# Fitting an antibody Fv to a LuxR-type helix-turn-helix domain

This site poses a problem of mixed charge: acidic and basic side chains lie close together on a helical surface and an adjoining loop. A binder must accommodate both while paying for the water it strips from them. The target is an HTH luxR-type domain-containing protein from Bacillales, possibly just one domain of it.

Target sequence: MKSDGKEYGLTKRELEILNLLSQGIRYKTIASKLYLSNGTVRNYASTLYDKLEVKNQEEAVQKARDTGLLS

Starting Fv: VH: QVQLQESGPGLVAPSQSLSITCTVSGFSRTIGRINWVRQPPGKGLEWLGMIWADGDTYYNSALKSRLSISKDNSKSQVFLKMNSLHTDDTARYYCARLRGGGLHYWGQGTTVTVSS VL: DIVLTQSPASLSASVGETVTITCRASGNVFIHFAWYQQKQGKSPQLLVYYASNLADGVPSRFSGSGSGTQYSLKINSLQPDDFGSYYCQHSLGLATFGGGTKLEIK

Predicted complex (target, then binder):
């Protein structure tokens, strides 16, 4: 069963960005896809990493796999 | 419910080393993002450092040369060591856990007095 | 390291008043910002995290705001239980506390 991220305090937008990162989609493409600036995506990622208690994208994606956060 | 409890020596002489233990209970995951904070009598809070679940440590730049943080996952304990004590290291020492955006869990603190 | 400038250092107010405490960061901390209350002889307690989220059990008369380098804590309709010390903190990378604000009954 996949988690909805509530135990980590993830918002819908943060979970959406995590799923895109897990697919190897670059920040620039995520920004374009979601109608955000590159800076805004980077800021969402920073908060996402803090909520997941990880340091970077690679760790975030691995934790998401290990805990069932990916759709 | 996560609980943190500090234990330390109480009284320590100058030039000696301080060792304080933070015992974590009610937490089922590997211990991580445990922070040390101190407060001298009548003064504000000073962040000392943090240890992550993977063992990585980060320290207050002004104190880094005197600090060491480590942990024992099997005992659910985090350790603070501070070398070369001065009387102005007299403070209440807290451990606290960083969870998304803040230190959500704090111990009661333990008072350490550095005096001859 | 980012330096936090918290003001005022002390503040006297009456029950029922509204007060605001401010904190300025020397660099952008991008909402990785928290506020704590500490009563005499007790451990600090988290009030606000991510600049504006109230911690569990914190009354709605507390509110946090800010972004970038400027952050504020507002306390509406002060109650007797609200007097004590308040600290701001950033946690982007390393962590740092502000100098504190002592809130006293007038």

All structures and effects on binding here are computed estimates, with no experimental test behind them. Numbering is sequential along each chain. Binder residues are labelled VH or VL, and unlabelled residues belong to the target.

In the starting model, the helical residue D50 meets VH R33, VH G101, VL H32 and VL Y50. VH W52 lies against the loop E53, V54 and K55, while VH R97 pairs with E53, and VH D54 and VH D56 pair with K55. Each round compares one substitution with the parent sequence, the best design up to that point.

## Round 1: VH G32Y

The predicted effect of VH G32Y is strongly negative. This CDR-H1 glycine has no steady target contact, whereas tyrosine rests against E53, and VH R29 moves away from the like-charged K63. Neither change explains the penalty. The loop may need glycine's small size or backbone freedom.

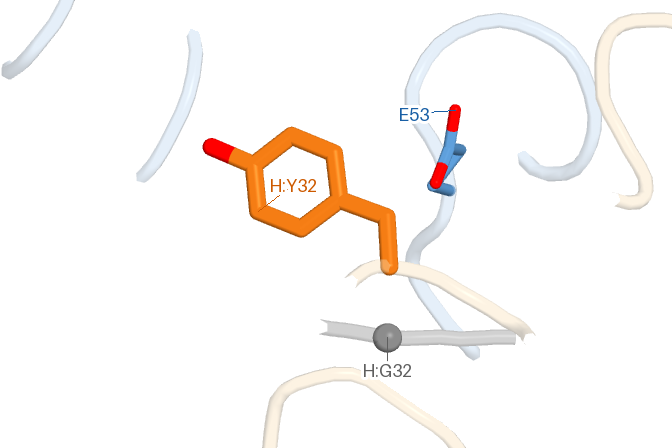
VH G32Y beside E53, with the old side chain in gray, the new one in orange and target residues in blue. These views use one predicted model apiece and draw its polar contacts as dashes; only those that persist from model to model count as bonds in the text.

## Round 2: VH G102D

VH G102D is heavily disfavored by the calculation. The CDR-H3 glycine makes no lasting contact, yet with aspartate the complex cannot be modelled reliably. Its neighbor VH G101 hydrogen-bonds to D50, so an added side chain and negative charge might disturb that stretch of loop.

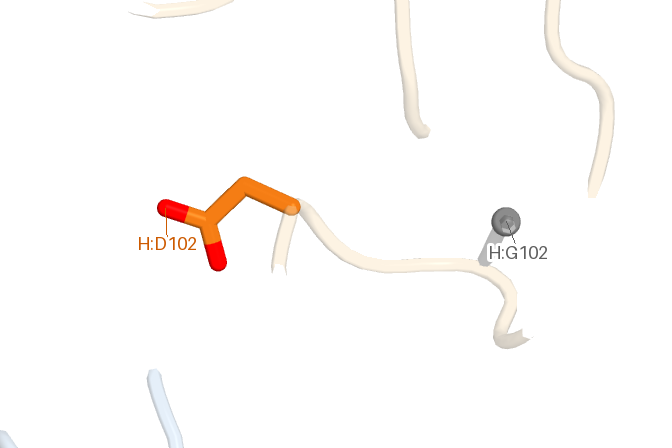
VH G102D laid onto the parent pose, with no target residue close enough to draw.

## Round 3: VH R33Y

With VH R33Y, the modelled interaction gets much weaker. This CDR-H1 arginine forms a salt bridge with D50, hydrogen-bonds to its backbone and lies along E53. Tyrosine yields no dependable binding arrangement, plausibly because a neutral ring cannot complement this acidic patch.

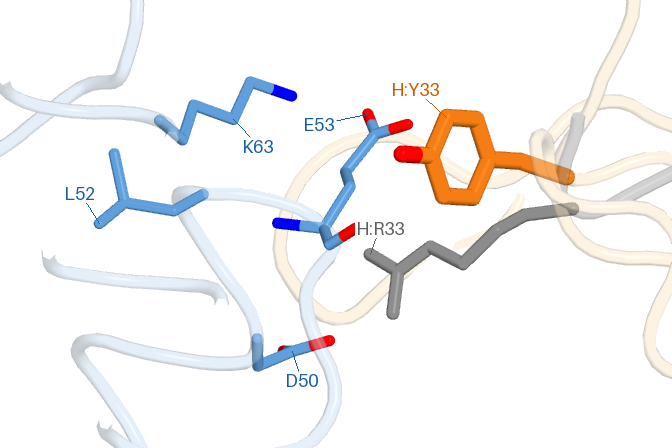
VH R33Y overlaid on the parent pose, near D50, L52, E53 and K63.

## Round 4: VH R33K

VH R33K also has a large negative predicted effect. Lysine preserves the charge, but its complex is just as unresolved. Taken with tyrosine, this suggests that the position needs arginine's reach and its flat guanidinium group, which can donate hydrogen bonds to a carboxylate and a backbone carbonyl at once.

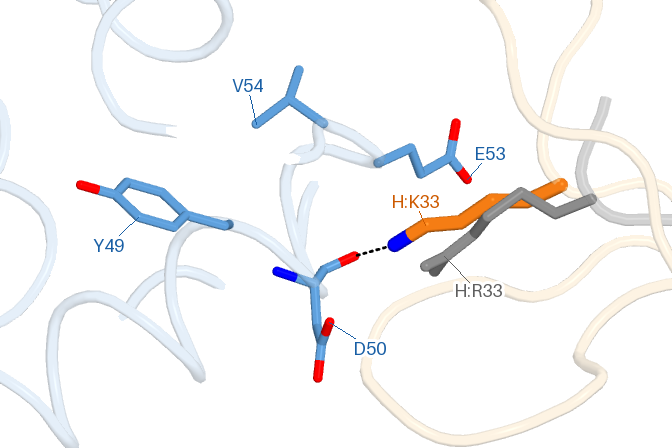
VH R33K with Y49, D50, E53 and V54.

## Round 5: VH R99Q

The calculation favors VH R99Q. In CDR-H3, the arginine only grazes E7 and E53, and glutamine keeps a marginal contact with E53. These contacts do not account for the gain, though shedding a charge that has no firm partner may help. The variant becomes the parent sequence.

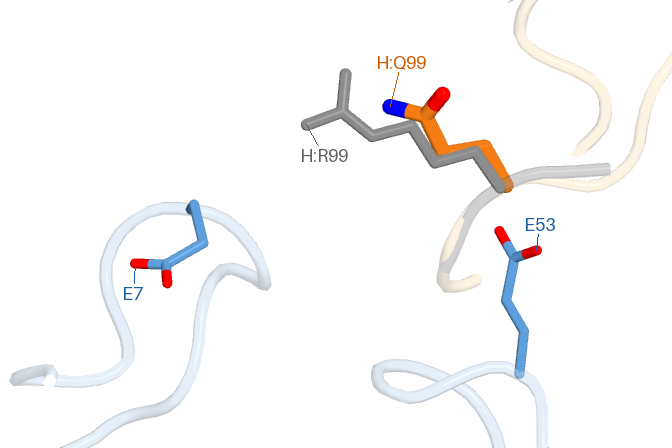
VH R99Q with E7 and E53.

## Round 6: VH T30R

For VH T30R, the predicted effect is negative. The CDR-H1 threonine has no stable contact, while arginine brings a positive charge close to K63. VH R29 leaves that lysine's vicinity, and VH R97 loses its salt bridge with E53. The lost pairing may be the main cost in this model. Threonine stays.

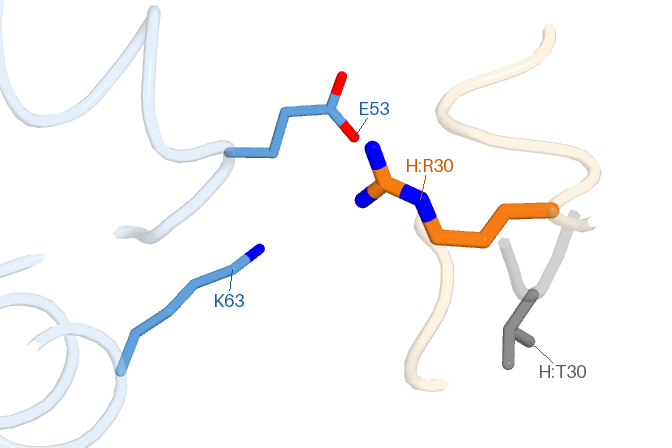
VH T30R near E53 and K63, with the old binder laid onto the new pose.

## Round 7: VH W52F

VH W52F makes the modelled interaction far weaker. The CDR-H2 tryptophan spreads across E53, V54 and K55, and with phenylalanine the placement of the Fv becomes uncertain. Even charged residues offer methylene groups to pack against, and the smaller ring probably covers too little of this loop.

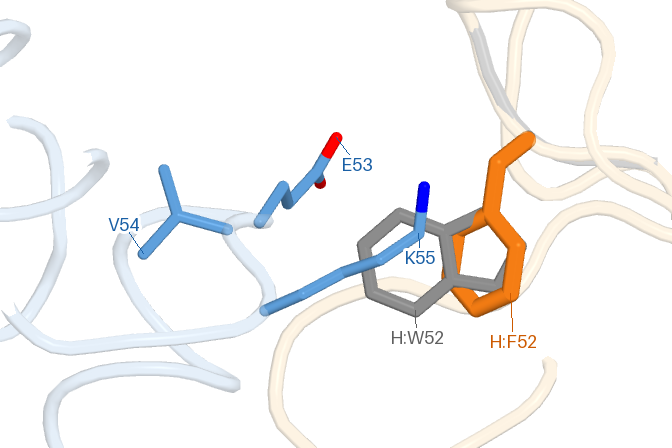
VH W52F superimposed on the parent pose, against E53, V54 and K55.

## Round 8: VL Y50K

The calculation strongly disfavors VL Y50K. This CDR-L2 tyrosine sits against T47, D50 and K51 and hydrogen-bonds to D50. Lysine could in principle pair with D50, but no trustworthy complex emerges. It lacks the ring's broad surface and would also bring positive charge toward K51.

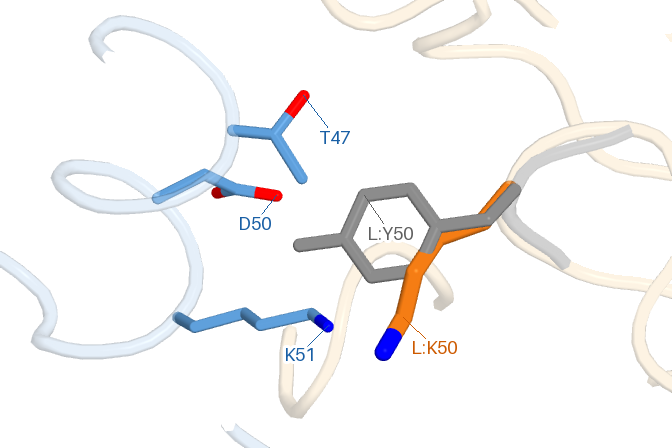
VL Y50K laid onto the parent pose, near T47, D50 and K51.

## Round 9: VL H32L

The modelled interaction gets stronger with VL H32L. The CDR-L1 histidine hydrogen-bonds to S46 and touches D50, whereas leucine packs against both. Nearby, VL F30 gains contact with R42 and a backbone hydrogen bond to S46, and VL I31 meets N43. Leucine seems to seat the whole loop better, giving S46 a new polar partner. It joins VH R99Q in the parent sequence.

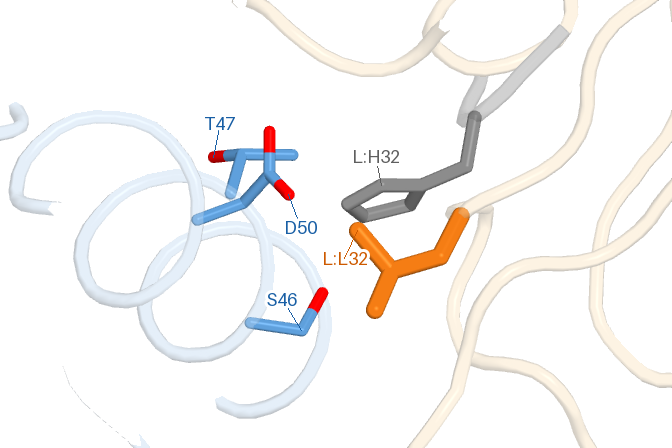
VL H32L with S46, T47 and D50.

## Round 10: VL F30L

The predicted effect of VL F30L is essentially neutral. Leucine keeps this CDR-L1 position's contact with R42 and backbone hydrogen bond to S46, and adds packing against S46. Elsewhere, VH D54 is no longer close to E59. An aromatic ring appears dispensable here, but without a gain, phenylalanine remains.

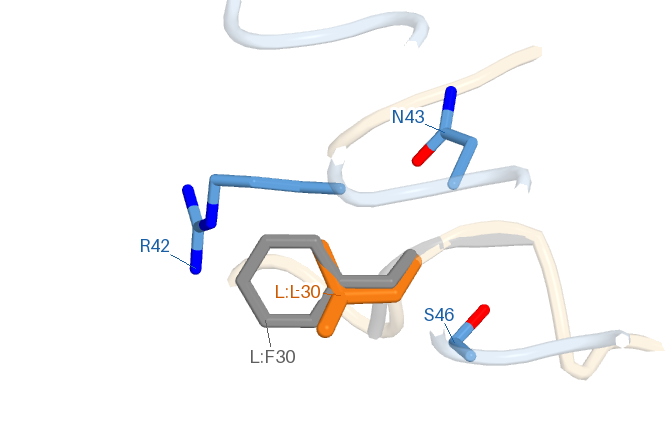
VL F30L with R42, N43 and S46.

## Round 11: VL L32Y

VL L32Y is sharply disfavored by the calculation. Leucine's fit against S46 and D50 gives way to a complex that cannot be placed with confidence. Tyrosine is probably too long and rigid for the space between CDR-L1 and the helix.

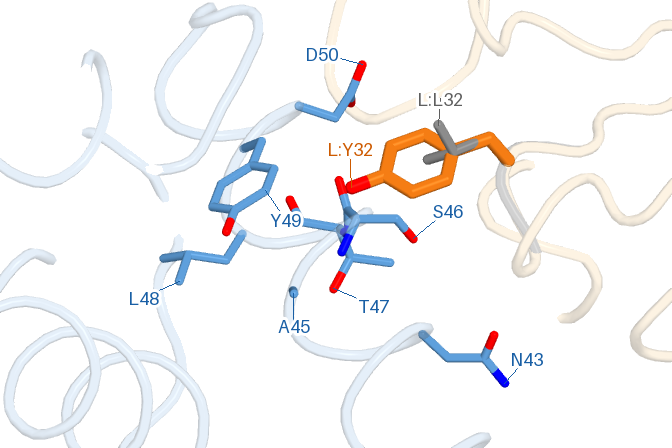
VL L32Y overlaid on the parent pose, beside N43 and the stretch from A45 to D50.

## Round 12: VL Y50L

VL Y50L has a strongly negative predicted effect. Leucine keeps the contact with T47 but loses D50 and K51, including the hydrogen bond. The binder shifts, and VL I31 loses its own contact with T47. Together with lysine, this suggests that tyrosine's combination of ring and hydroxyl matters, although neither variant separates the two.

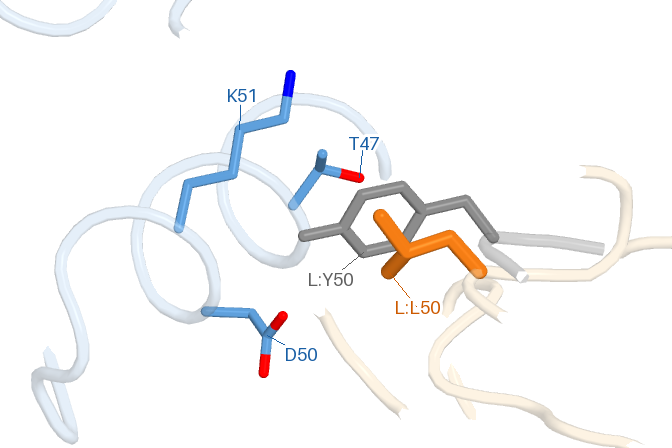
VL Y50L with T47, D50 and K51.

## Round 13: VL L32F

The modelled interaction weakens greatly with VL L32F. Where leucine rests on S46 and D50, phenylalanine gives no well-defined arrangement. Tyrosine's hydroxyl therefore cannot be the whole problem at this position. A six-membered ring likely overfills a space that accepts histidine and leucine.

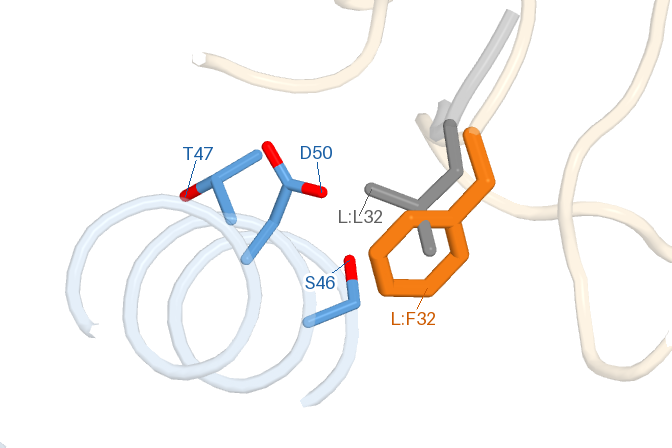
VL L32F superimposed on the parent pose, near S46, T47 and D50.

## Round 14: VL L32D

For VL L32D, the predicted effect is large and negative, again without a reliable complex. Aspartate is small enough, so crowding is an unlikely cause. It would replace leucine's nonpolar packing with a partly buried carboxylate next to D50, inviting both repulsion and a desolvation cost.

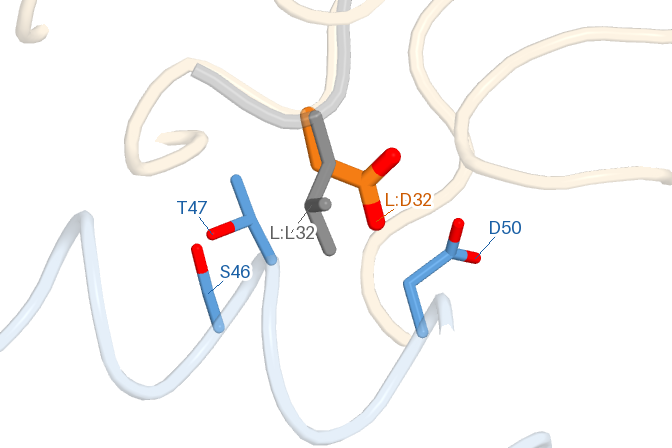
VL L32D laid onto the parent pose, near S46, T47 and D50.

## Round 15: VH G101R

The calculation weighs heavily against VH G101R. This CDR-H3 glycine hydrogen-bonds to D50 through its backbone, and arginine leaves the binding mode unresolved. A positive charge looks attractive beside an aspartate, but such a close backbone approach probably leaves no room for a long side chain.

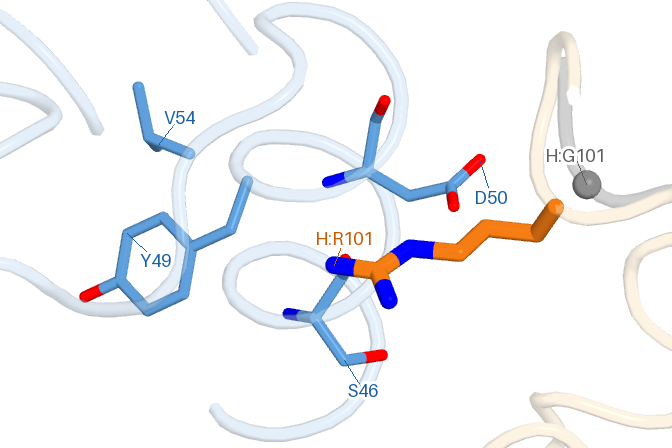
VH G101R overlaid on the parent pose, among S46, Y49, D50 and V54.

## Round 16: VH D56S

VH D56S has a positive predicted effect. The CDR-H2 aspartate touches K55 and forms a salt bridge with it, while serine makes a hydrogen bond instead. Since VH D54 already pairs with K55, a second carboxylate may add little attraction while costing more to desolvate. Serine enters the parent sequence alongside VH R99Q and VL H32L.

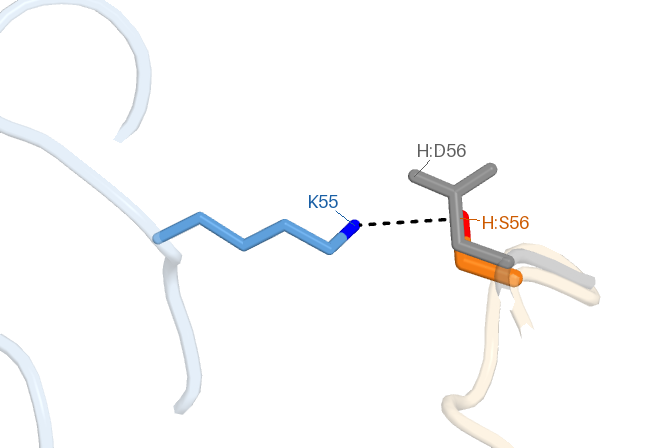
VH D56S with K55.

## Round 17: VH G102D

On the updated parent sequence, VH G102D again makes the modelled interaction much weaker. The glycine still has no steady contact, and aspartate still prevents a dependable model. The repetition suggests a local constraint on CDR-H3 that the intervening substitutions do not relieve.

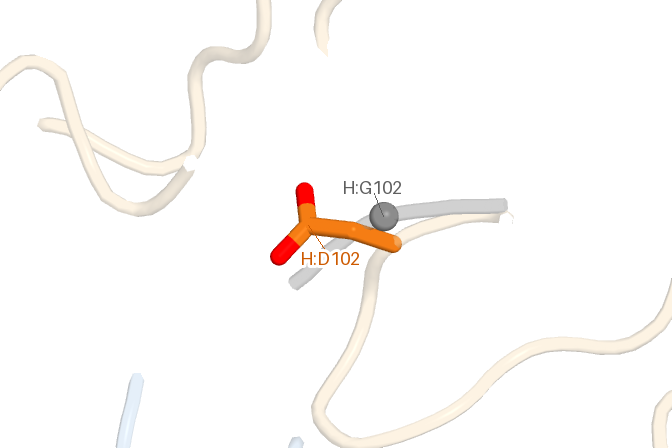
VH G102D laid onto the parent pose, with no target residue near enough to show.

## Round 18: VH T30R

This time, VH T30R leaves the modelled interaction about unchanged. Neither threonine nor arginine holds a target contact, though VH D54 moves away from E59. Arginine no longer approaches K63 as it did in round 6, so its effect appears to depend on the surrounding sequence and pose. Threonine is retained.

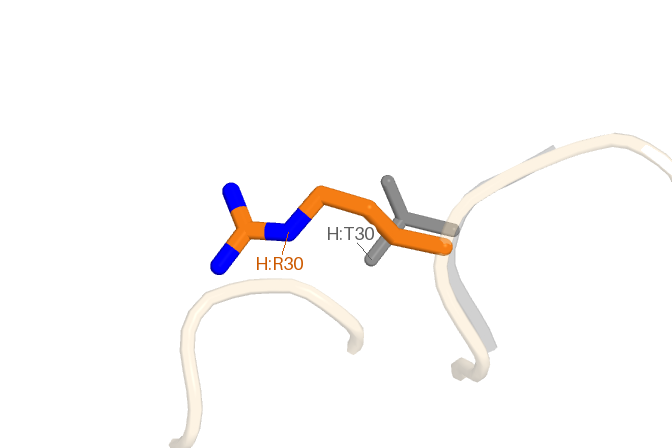
VH T30R, with no target residue close enough to draw.

## The resulting design

The best design carries VH D56S/R99Q and VL H32L. Its predicted interaction is far stronger than that of the starting Fv, and its interface is modelled with confidence.

Final Fv: VH: QVQLQESGPGLVAPSQSLSITCTVSGFSRTIGRINWVRQPPGKGLEWLGMIWADGSTYYNSALKSRLSISKDNSKSQVFLKMNSLHTDDTARYYCARLQGGGLHYWGQGTTVTVSS VL: DIVLTQSPASLSASVGETVTITCRASGNVFILFAWYQQKQGKSPQLLVYYASNLADGVPSRFSGSGSGTQYSLKINSLQPDDFGSYYCQHSLGLATFGGGTKLEIK

In this model, VH R29 joins VH R97 in pairing with E53, and VH Y58 rests against K55. VL I31 and VL L32 both reach T47. VH D54 remains near the like-charged E59.

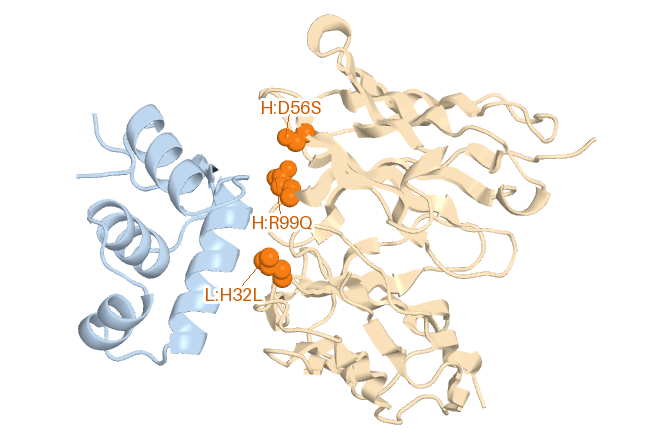
The whole final complex, with the target in pale blue, the binder in pale orange and the side chains that differ from the start as orange spheres.

## What this target wants from a binder

The predictions favor an interface centered on D50, with arginine at VH 33, tyrosine at VL 50 and the backbone of glycine at VH 101 supplying its polar partners. Along the helix, they favor a medium-sized nonpolar leucine at VL 32, while VL 30 accepts phenylalanine or leucine.

At the target's loop, they favor the broad tryptophan at VH 52. Arginines pair with E53 in the model, and K55 is served well by aspartate at VH 54 plus neutral serine at VH 56. At the marginal VH 99, glutamine is preferred to arginine.

The calculations argue against six-membered rings or an acid at VL 32, and against the side chains tried in place of glycine at VH 32, 101 and 102. They also disfavor seemingly conservative substitutions at VH 33 and VH 52, and arginine at VH 30 brings no predicted benefit. On this highly charged surface, the models favor charge where the shape fits and a partner is well placed to receive it.